# Tuning a minibinder against Cys-tRNA(Pro)/Cys-tRNA(Cys) deacylase

The target is a bacterial Cys-tRNA(Pro)/Cys-tRNA(Cys) deacylase, an enzyme that removes cysteine from charged tRNA.

Target sequence: MKKKKVIKTNAVRMVEQAKIPYVIHEYDVDTAHLDALHAADGMGIPVEEVYKTIVLTGDRTGHLVACIAAHKELDLKQVAKISGNKRVELLSLDQLEPLTGYVRGGCSPIGMKKKFPTFIEESAMHHKTIRISAGKRGLQMELAPKDLQKMTEATLFNNASHEEIDE

The binder is an 89-residue minibinder with four helices.

Starting sequence: MERLRREAERLLREAHDILMEILTDPGPIEVSVLLAYLIDVAYVARTDPRARREFRRLYRLMARNHGEEGRRAMELARAIAEVFAKMRQ

Folding the sequences together gives this model.
Amino acid sequence: MKKKKVIKTNAVRMVEQAKIPYVIHEYDVDTAHLDALHAADGMGIPVEEVYKTIVLTGDRTGHLVACIAAHKELDLKQVAKISGNKRVELLSLDQLEPLTGYVRGGCSPIGMKKKFPTFIEESAMHHKTIRISAGKRGLQMELAPKDLQKMTEATLFNNASHEEIDE
Amino acid sequence: MERLRREAERLLREAHDILMEILTDPGPIEVSVLLAYLIDVAYVARTDPRARREFRRLYRLMARNHGEEGRRAMELARAIAEVFAKMRQ
Repeated sequence: MKKKKVIKTNAVRMVEQAKIPYVIHEYDVDTAHLDALHAADGMGIPVEEVYKTIVLTGDRTGHLVACIAAHKELDLKQVAKISGNKRVELLSLDQLEPLTGYVRGGCSPIGMKKKFPTFIEESAMHHKTIRISAGKRGLQMELAPKDLQKMTEATLFNNASHEEIDE
Repeated sequence: MERLRREAERLLREAHDILMEILTDPGPIEVSVLLAYLIDVAYVARTDPRARREFRRLYRLMARNHGEEGRRAMELARAIAEVFAKMRQ
């Protein structure tokens, strides 16, 4: 048994317990803003394979989680529709850690304090692996999107494609 | 040239800080991926109508989701794209 490069977050602990293959990627938090220059020049990070986690509050069903490509902005109307809400709102700043157990800027869809309805943008399934937050700033986890879906019991959704016919 | 580089880095830090504030859940690297995309769309929009339409769509969405801070982030992405254009002349 090897525990090389295992950083004790709840997300990592749960993935290890489930025996799901994963890779940890570390990055420097203090210089991360400069990676926007490198991404514009085709940097080594596969930007299409990076997914971000967003916690939301629905007016009918309560809290929920959306995972979408990091370079996209969330369409709140689409999330409301798929989740059975009339309206969803972004979580207020001070609610994230009490609700999820993760600090701001380190929220993983895996290992939150409670189980929330989770929705994954279907584009994730086009990749062999994706990168998500591993539960700490500076830490990403790479894993198969089918394994993420299984662990979160997520529903797949289309973030913005129904309104892309405008040019 | 060195002045333009410093200006771009200052604007990048400001834009990244705003995005980290309004997108509280994602980490710094996920925010950088978004910012890079916004800058790229703004840069291409200077000459391409398809990119200009995409920039307008993103501007409306960011404003709807995040209000004035969302608009400010989009304006910073445009400003950074203009600095990049000057550096490449």

The site on the target includes a helical stretch from A32 to D41, strand residues around K52, I54 and V55, and loops carrying H71, E73 and R104.

Every structure and binding outcome here comes from computation rather than measurement. Each variant is made from, and compared with, the best design so far, called the template.

## 1. Positions 30 and 57

Binder E30 lies against target K52 and A70 and hydrogen-bonds to Q140, while binder R57 touches target E164. Are E to K at position 30 and R to H at position 57 likely to make the binder stickier?

Result: No, likely far less sticky, and no reliable bound arrangement emerges. A lysine beside target K52 may be repelled, though either mutation could be responsible.

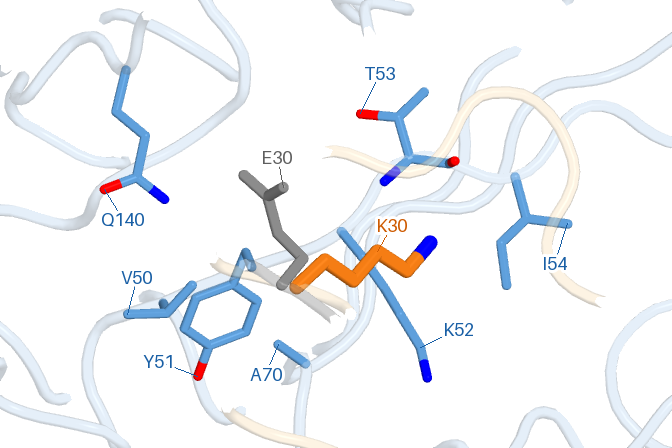
E to K at position 30, overlaid on the template's pose near target K52, A70 and Q140, with the old side chain gray, the new one orange and target residues blue. In every panel, a dashed line is a polar contact in that particular model; a bond that most other predictions lack is treated as absent in the text.

## 2. Position 25

In the binder's loop, D25 touches target I54, V55 and L96 and hydrogen-bonds to the backbones of V55 and G105. How would you characterise the binding outcome of D to Q at position 25?

Result: Greatly improved predicted binding, and this variant becomes the template. Q25 rests on target I54 and bonds to the backbones of both V55 and L91. The longer, neutral amide probably suits these backbone groups better, outweighing losses such as the salt bridge from binder E21 to target R104.

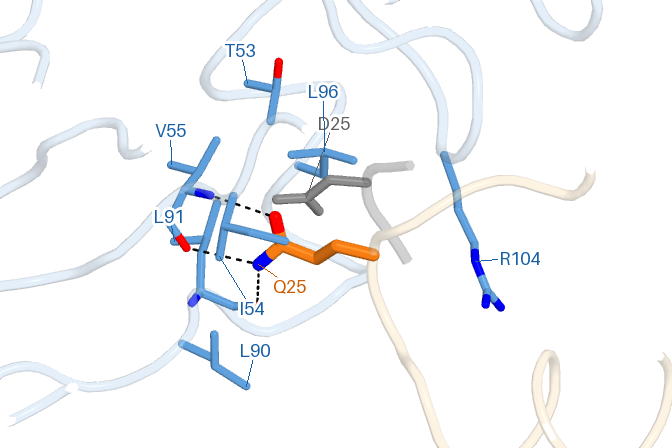
D to Q at position 25, with target I54, V55 and L91.

## 3. Positions 34 and 61

Binder L34, in helix 2, touches target H71, and binder L61, in helix 3, touches target E73. How do L to K at position 34 and L to Q at position 61 change binding?

Result: They boost predicted binding, and both are carried forward. K34 keeps the target H71 contact, adding a hydrogen bond to its backbone and a salt bridge with E73, which Q61 still touches. Polar side chains plausibly suit this acidic spot better than leucines, but neither mutation can be credited alone.

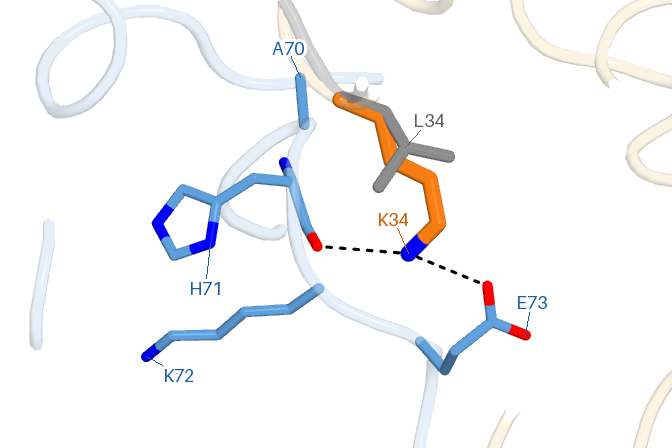
L to K at position 34, with target H71 and E73.

## 4. Positions 25 and 28

Binder Q25 bonds to the target backbone at V55 and L91, and binder P28, opening helix 2, touches target V29. Gain, loss or no change from Q to W at position 25 with P to V at position 28?

Result: A large predicted loss. W25 keeps both bonds and touches more of the target, including L93 and L96, while V28 adds a backbone bond to target G105. These contacts do not explain the drop. The bulky ring or the missing proline may strain the loop.

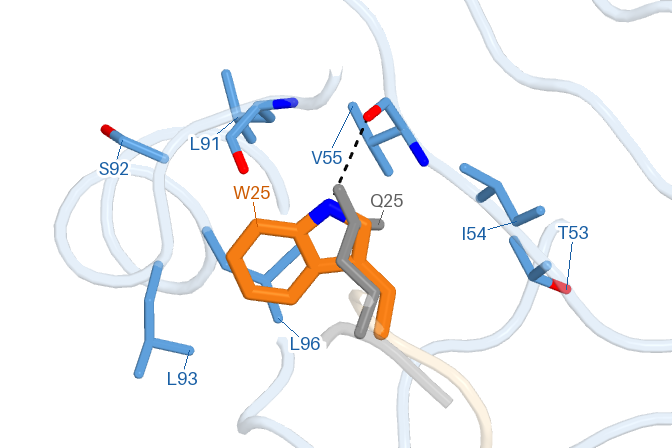
Q to W at position 25, with target I54, V55, L91 and L93.

## 5. Positions 30 and 37

In helix 2, binder E30 meets target K52 and A70, and binder Y37 meets target V47 and H71. With E to D at position 30 and Y to R at position 37, does the variant retain less affinity than the template?

Result: Yes, it is predicted to retain far less, with no dependable placement on the target. Losing the aromatic ring's packing is a plausible cause, although this pair does not separate the two effects.

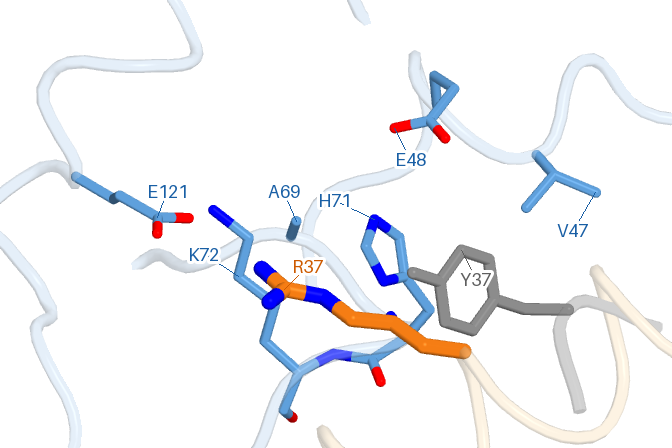
Y to R at position 37, overlaid on the template's pose near target V47 and H71.

## 6. Positions 16, 25 and 37

Binder H16 touches target A32 and H33, Q25 bonds to target V55 and L91, and Y37 lies on target V47 and H71. Are H to N at position 16, Q to Y at position 25 and Y to T at position 37 likely to make the binder stickier?

Result: No, likely much less sticky. Y25 touches target I54, L93 and L96 but makes neither backbone bond. N16 loses target A32, and T37 loses target V47. Any of these losses could contribute.

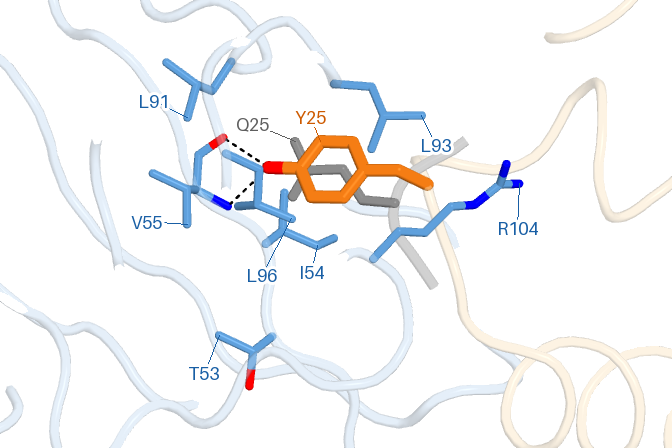
Q to Y at position 25, with target I54, L93 and L96.

## 7. Position 13

Binder R13, in helix 1, rests against target H33 and hydrogen-bonds to it. How would you characterise the outcome of R to K at position 13?

Result: Essentially unchanged predicted binding, so the template stands. K13 still touches target H33 without the hydrogen bond, suggesting that this bond adds little.

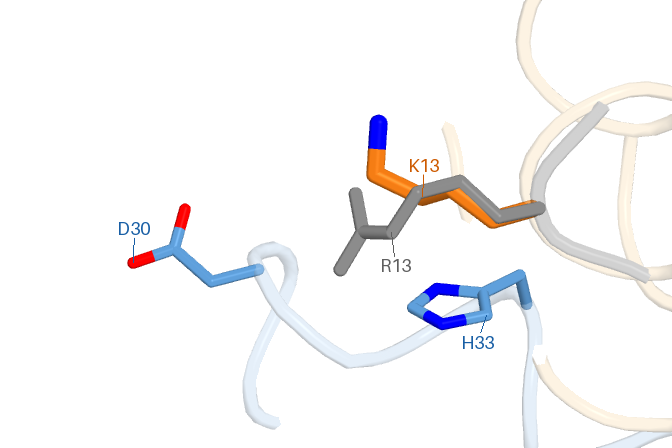
R to K at position 13, with target D30 and H33.

## 8. Positions 57 and 60

In helix 3, binder R57 contacts the target's last residue, E167, which binder R60 only grazes. Briefly, how do R to V at position 57 and R to E at position 60 change binding?

Result: They severely erode predicted binding, leaving no convincing model of the complex. Removing two positive charges and adding a negative one may disfavor approach to the target's acidic tail.

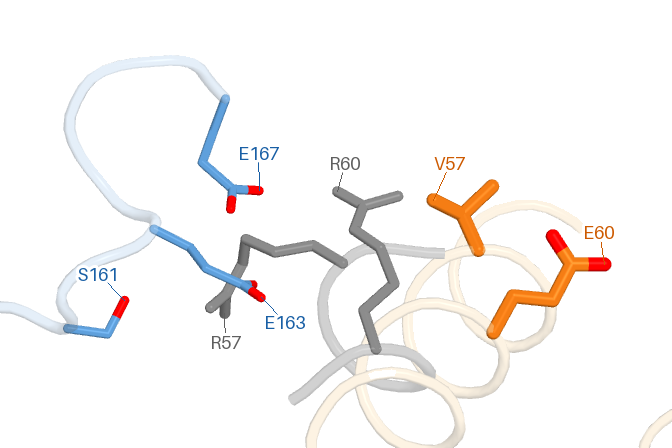
R to V at position 57 and R to E at position 60, overlaid on the template's pose near target E163 and E167.

## 9. Positions 24 and 29

Binder T24, in the loop, makes a backbone hydrogen bond to target R104, and binder I29 touches target Y27. Gain, loss or no change from T to I at position 24 with I to M at position 29?

Result: No appreciable change is predicted, and neither is kept. I24 retains the bond and touches target L93, while M29 adds target D35 and Q140. Contacts lost elsewhere, with target A32 and V29, may offset these additions.

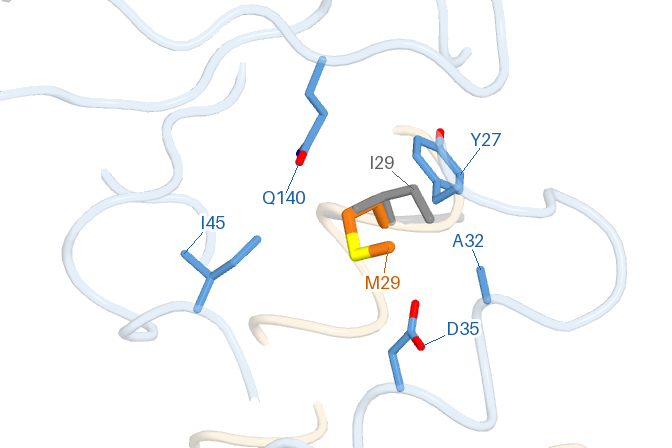
I to M at position 29, with target Y27, D35 and Q140.

## 10. Positions 12, 33 and 40

Binder L12 only brushes target H33, A36 and L37. Binder V33 sits against target I45, V47, V50 and A70, and binder D40 has no consistent partner. With L to A at position 12, V to A at position 33 and D to R at position 40, does the variant retain less affinity than the template?

Result: No, it is predicted to hold more, and it becomes the template. A12 touches target L37, and A33 touches target V50. R40 reaches the target, lying on V47, bonding to the A39 backbone and forming a salt bridge with E48. Removing an acid near E48 may help, and the alanines may let the helices settle closer, but the contributions are not separated.

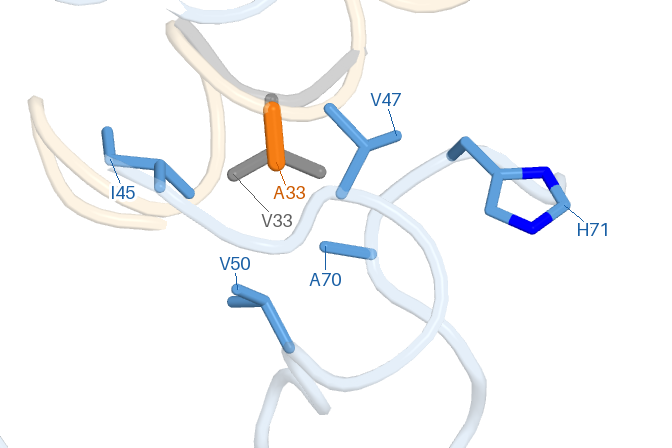
V to A at position 33, with target I45, V47, V50 and A70.

## 11. Position 16

Binder H16, in helix 1, lies against target A32 and H33. Is H to Y at position 16 likely to make the binder stickier?

Result: No, likely about the same, so H16 stays. Y16 touches the same two residues, and either ring seems adequate.

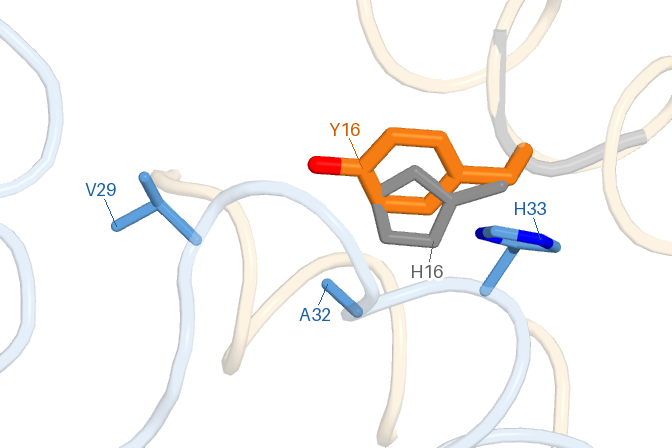
H to Y at position 16, with target A32 and H33.

## 12. Positions 8 and 66

Binder A8, in helix 1, touches target L37, and binder H66, in helix 3, hydrogen-bonds to target E73. How would you characterise A to S at position 8 with H to Y at position 66?

Result: Roughly unchanged computed binding, and the template stands. S8 still meets target L37, while Y66 both bonds to and rests on target E73. Each replacement apparently fills the old role.

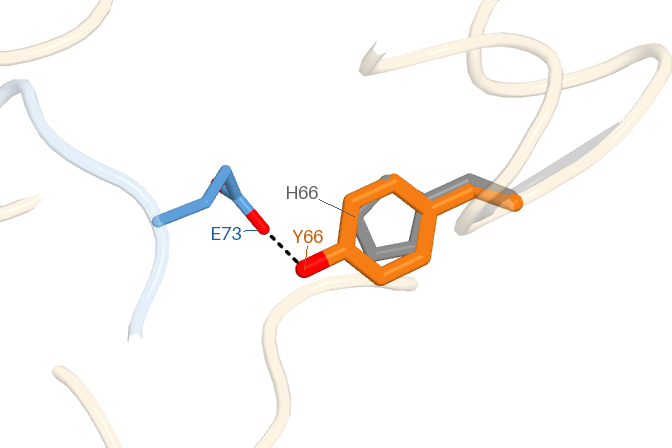
H to Y at position 66, with target E73.

## 13. Positions 40 and 50

Binder R40 engages target A39, V47 and E48, whereas binder R50, in helix 3, makes no lasting contact. How do R to K at position 40 and R to K at position 50 change binding?

Result: They leave predicted binding about as it is and are not kept. K40 touches only target A40, and K50 remains free. The salt bridge with target E48 thus looks dispensable, though positive charge nearby may still help.

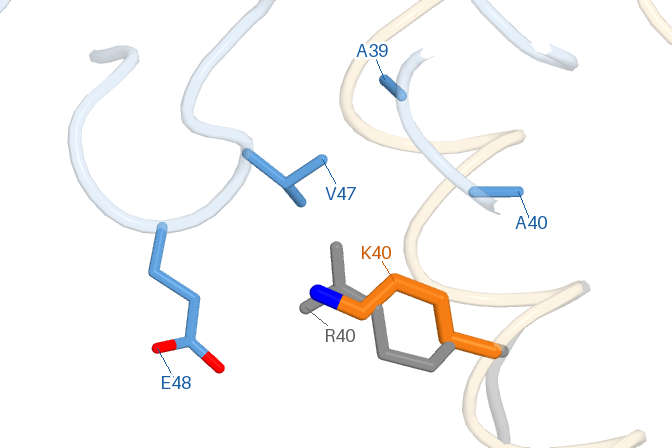
R to K at position 40, with target A39, A40, V47 and E48.

## 14. Positions 30 and 34

Binder E30 touches target K52 and A70, and binder K34 bonds to target H71 and E73. Gain, loss or no change from E to D at position 30 with K to M at position 34?

Result: No real change is expected, and the template stays. D30 keeps target K52, and M34 simply rests on target H71, so the lysine's polar bonds appear inessential. Tolerance of D30 also points toward R37 as the problem in variant 5, although the template differs.

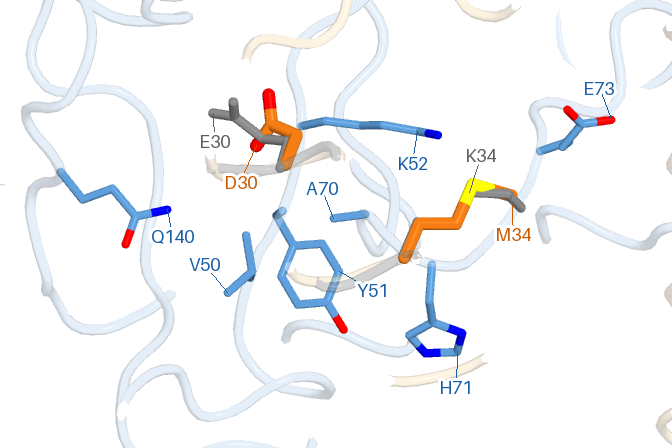
E to D at position 30 and K to M at position 34, with target K52, A70, H71 and E73.

## 15. Positions 8 and 37

Binder A8 meets target L37, and binder Y37 lies across target V47 and H71. With A to L at position 8 and Y to D at position 37, does the variant retain less affinity than the template?

Result: Yes, far less by prediction, and no trustworthy binding geometry is found. Aspartate removes the ring and puts negative charge near target E73, which probably hurts. Crowding by binder L8 is also possible.

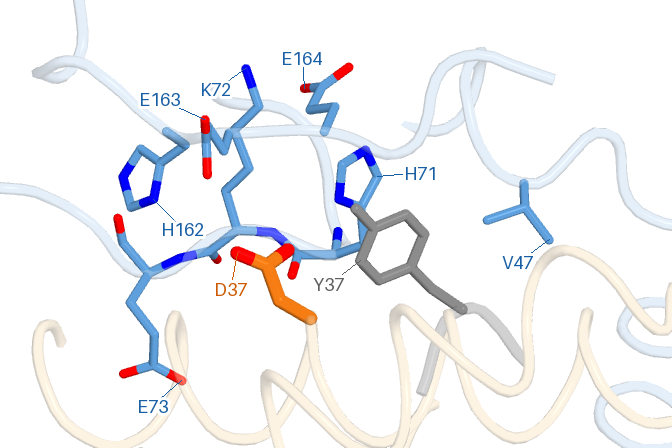
Y to D at position 37, overlaid on the template's pose near target V47, H71 and E73.

## The best design

Variant 10 is the overall best, predicted to bind far better than the start. It carries D to Q at position 25, L to K at 34, L to Q at 61, L to A at 12, V to A at 33 and D to R at 40.

Final sequence: MERLRREAERLAREAHDILMEILTQPGPIEVSAKLAYLIRVAYVARTDPRARREFRRLYRQMARNHGEEGRRAMELARAIAEVFAKMRQ

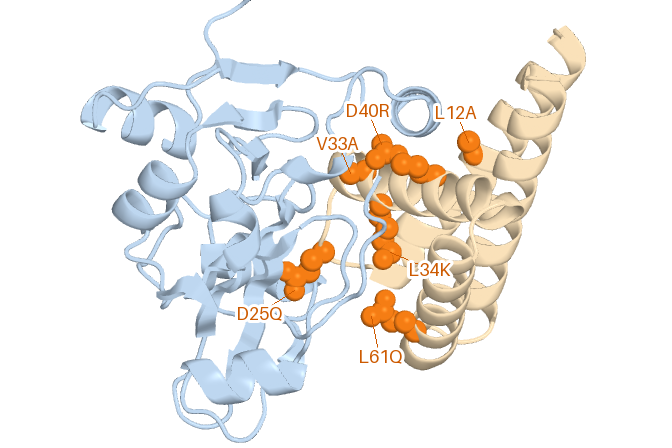
The whole final complex, with the target pale blue, the binder pale orange and side chains that differ from the start as orange spheres.

## What this target wants

The predictions most clearly favor glutamine at binder position 25, bonding to the target backbone at V55 and L91. From combined mutations, they also favor tyrosine at 37 against target V47 and H71, an acid at 30 beside target K52, and arginines at 57 and 60 toward the acidic tail.

Alanines at binder positions 12 and 33 with a basic residue at 40 are favored as a group. So are polar residues at 34 and 61 near target E73, although methionine at 34 is tolerated. Binder positions 13, 16 and 66 accept similar side chains.

The predictions argue against large aromatics at 25, lysine at 30, losing the ring at 37 and making helix 3 more acidic, though each is tested only in variants with multiple mutations. Extra contacts alone do not ensure better predicted binding.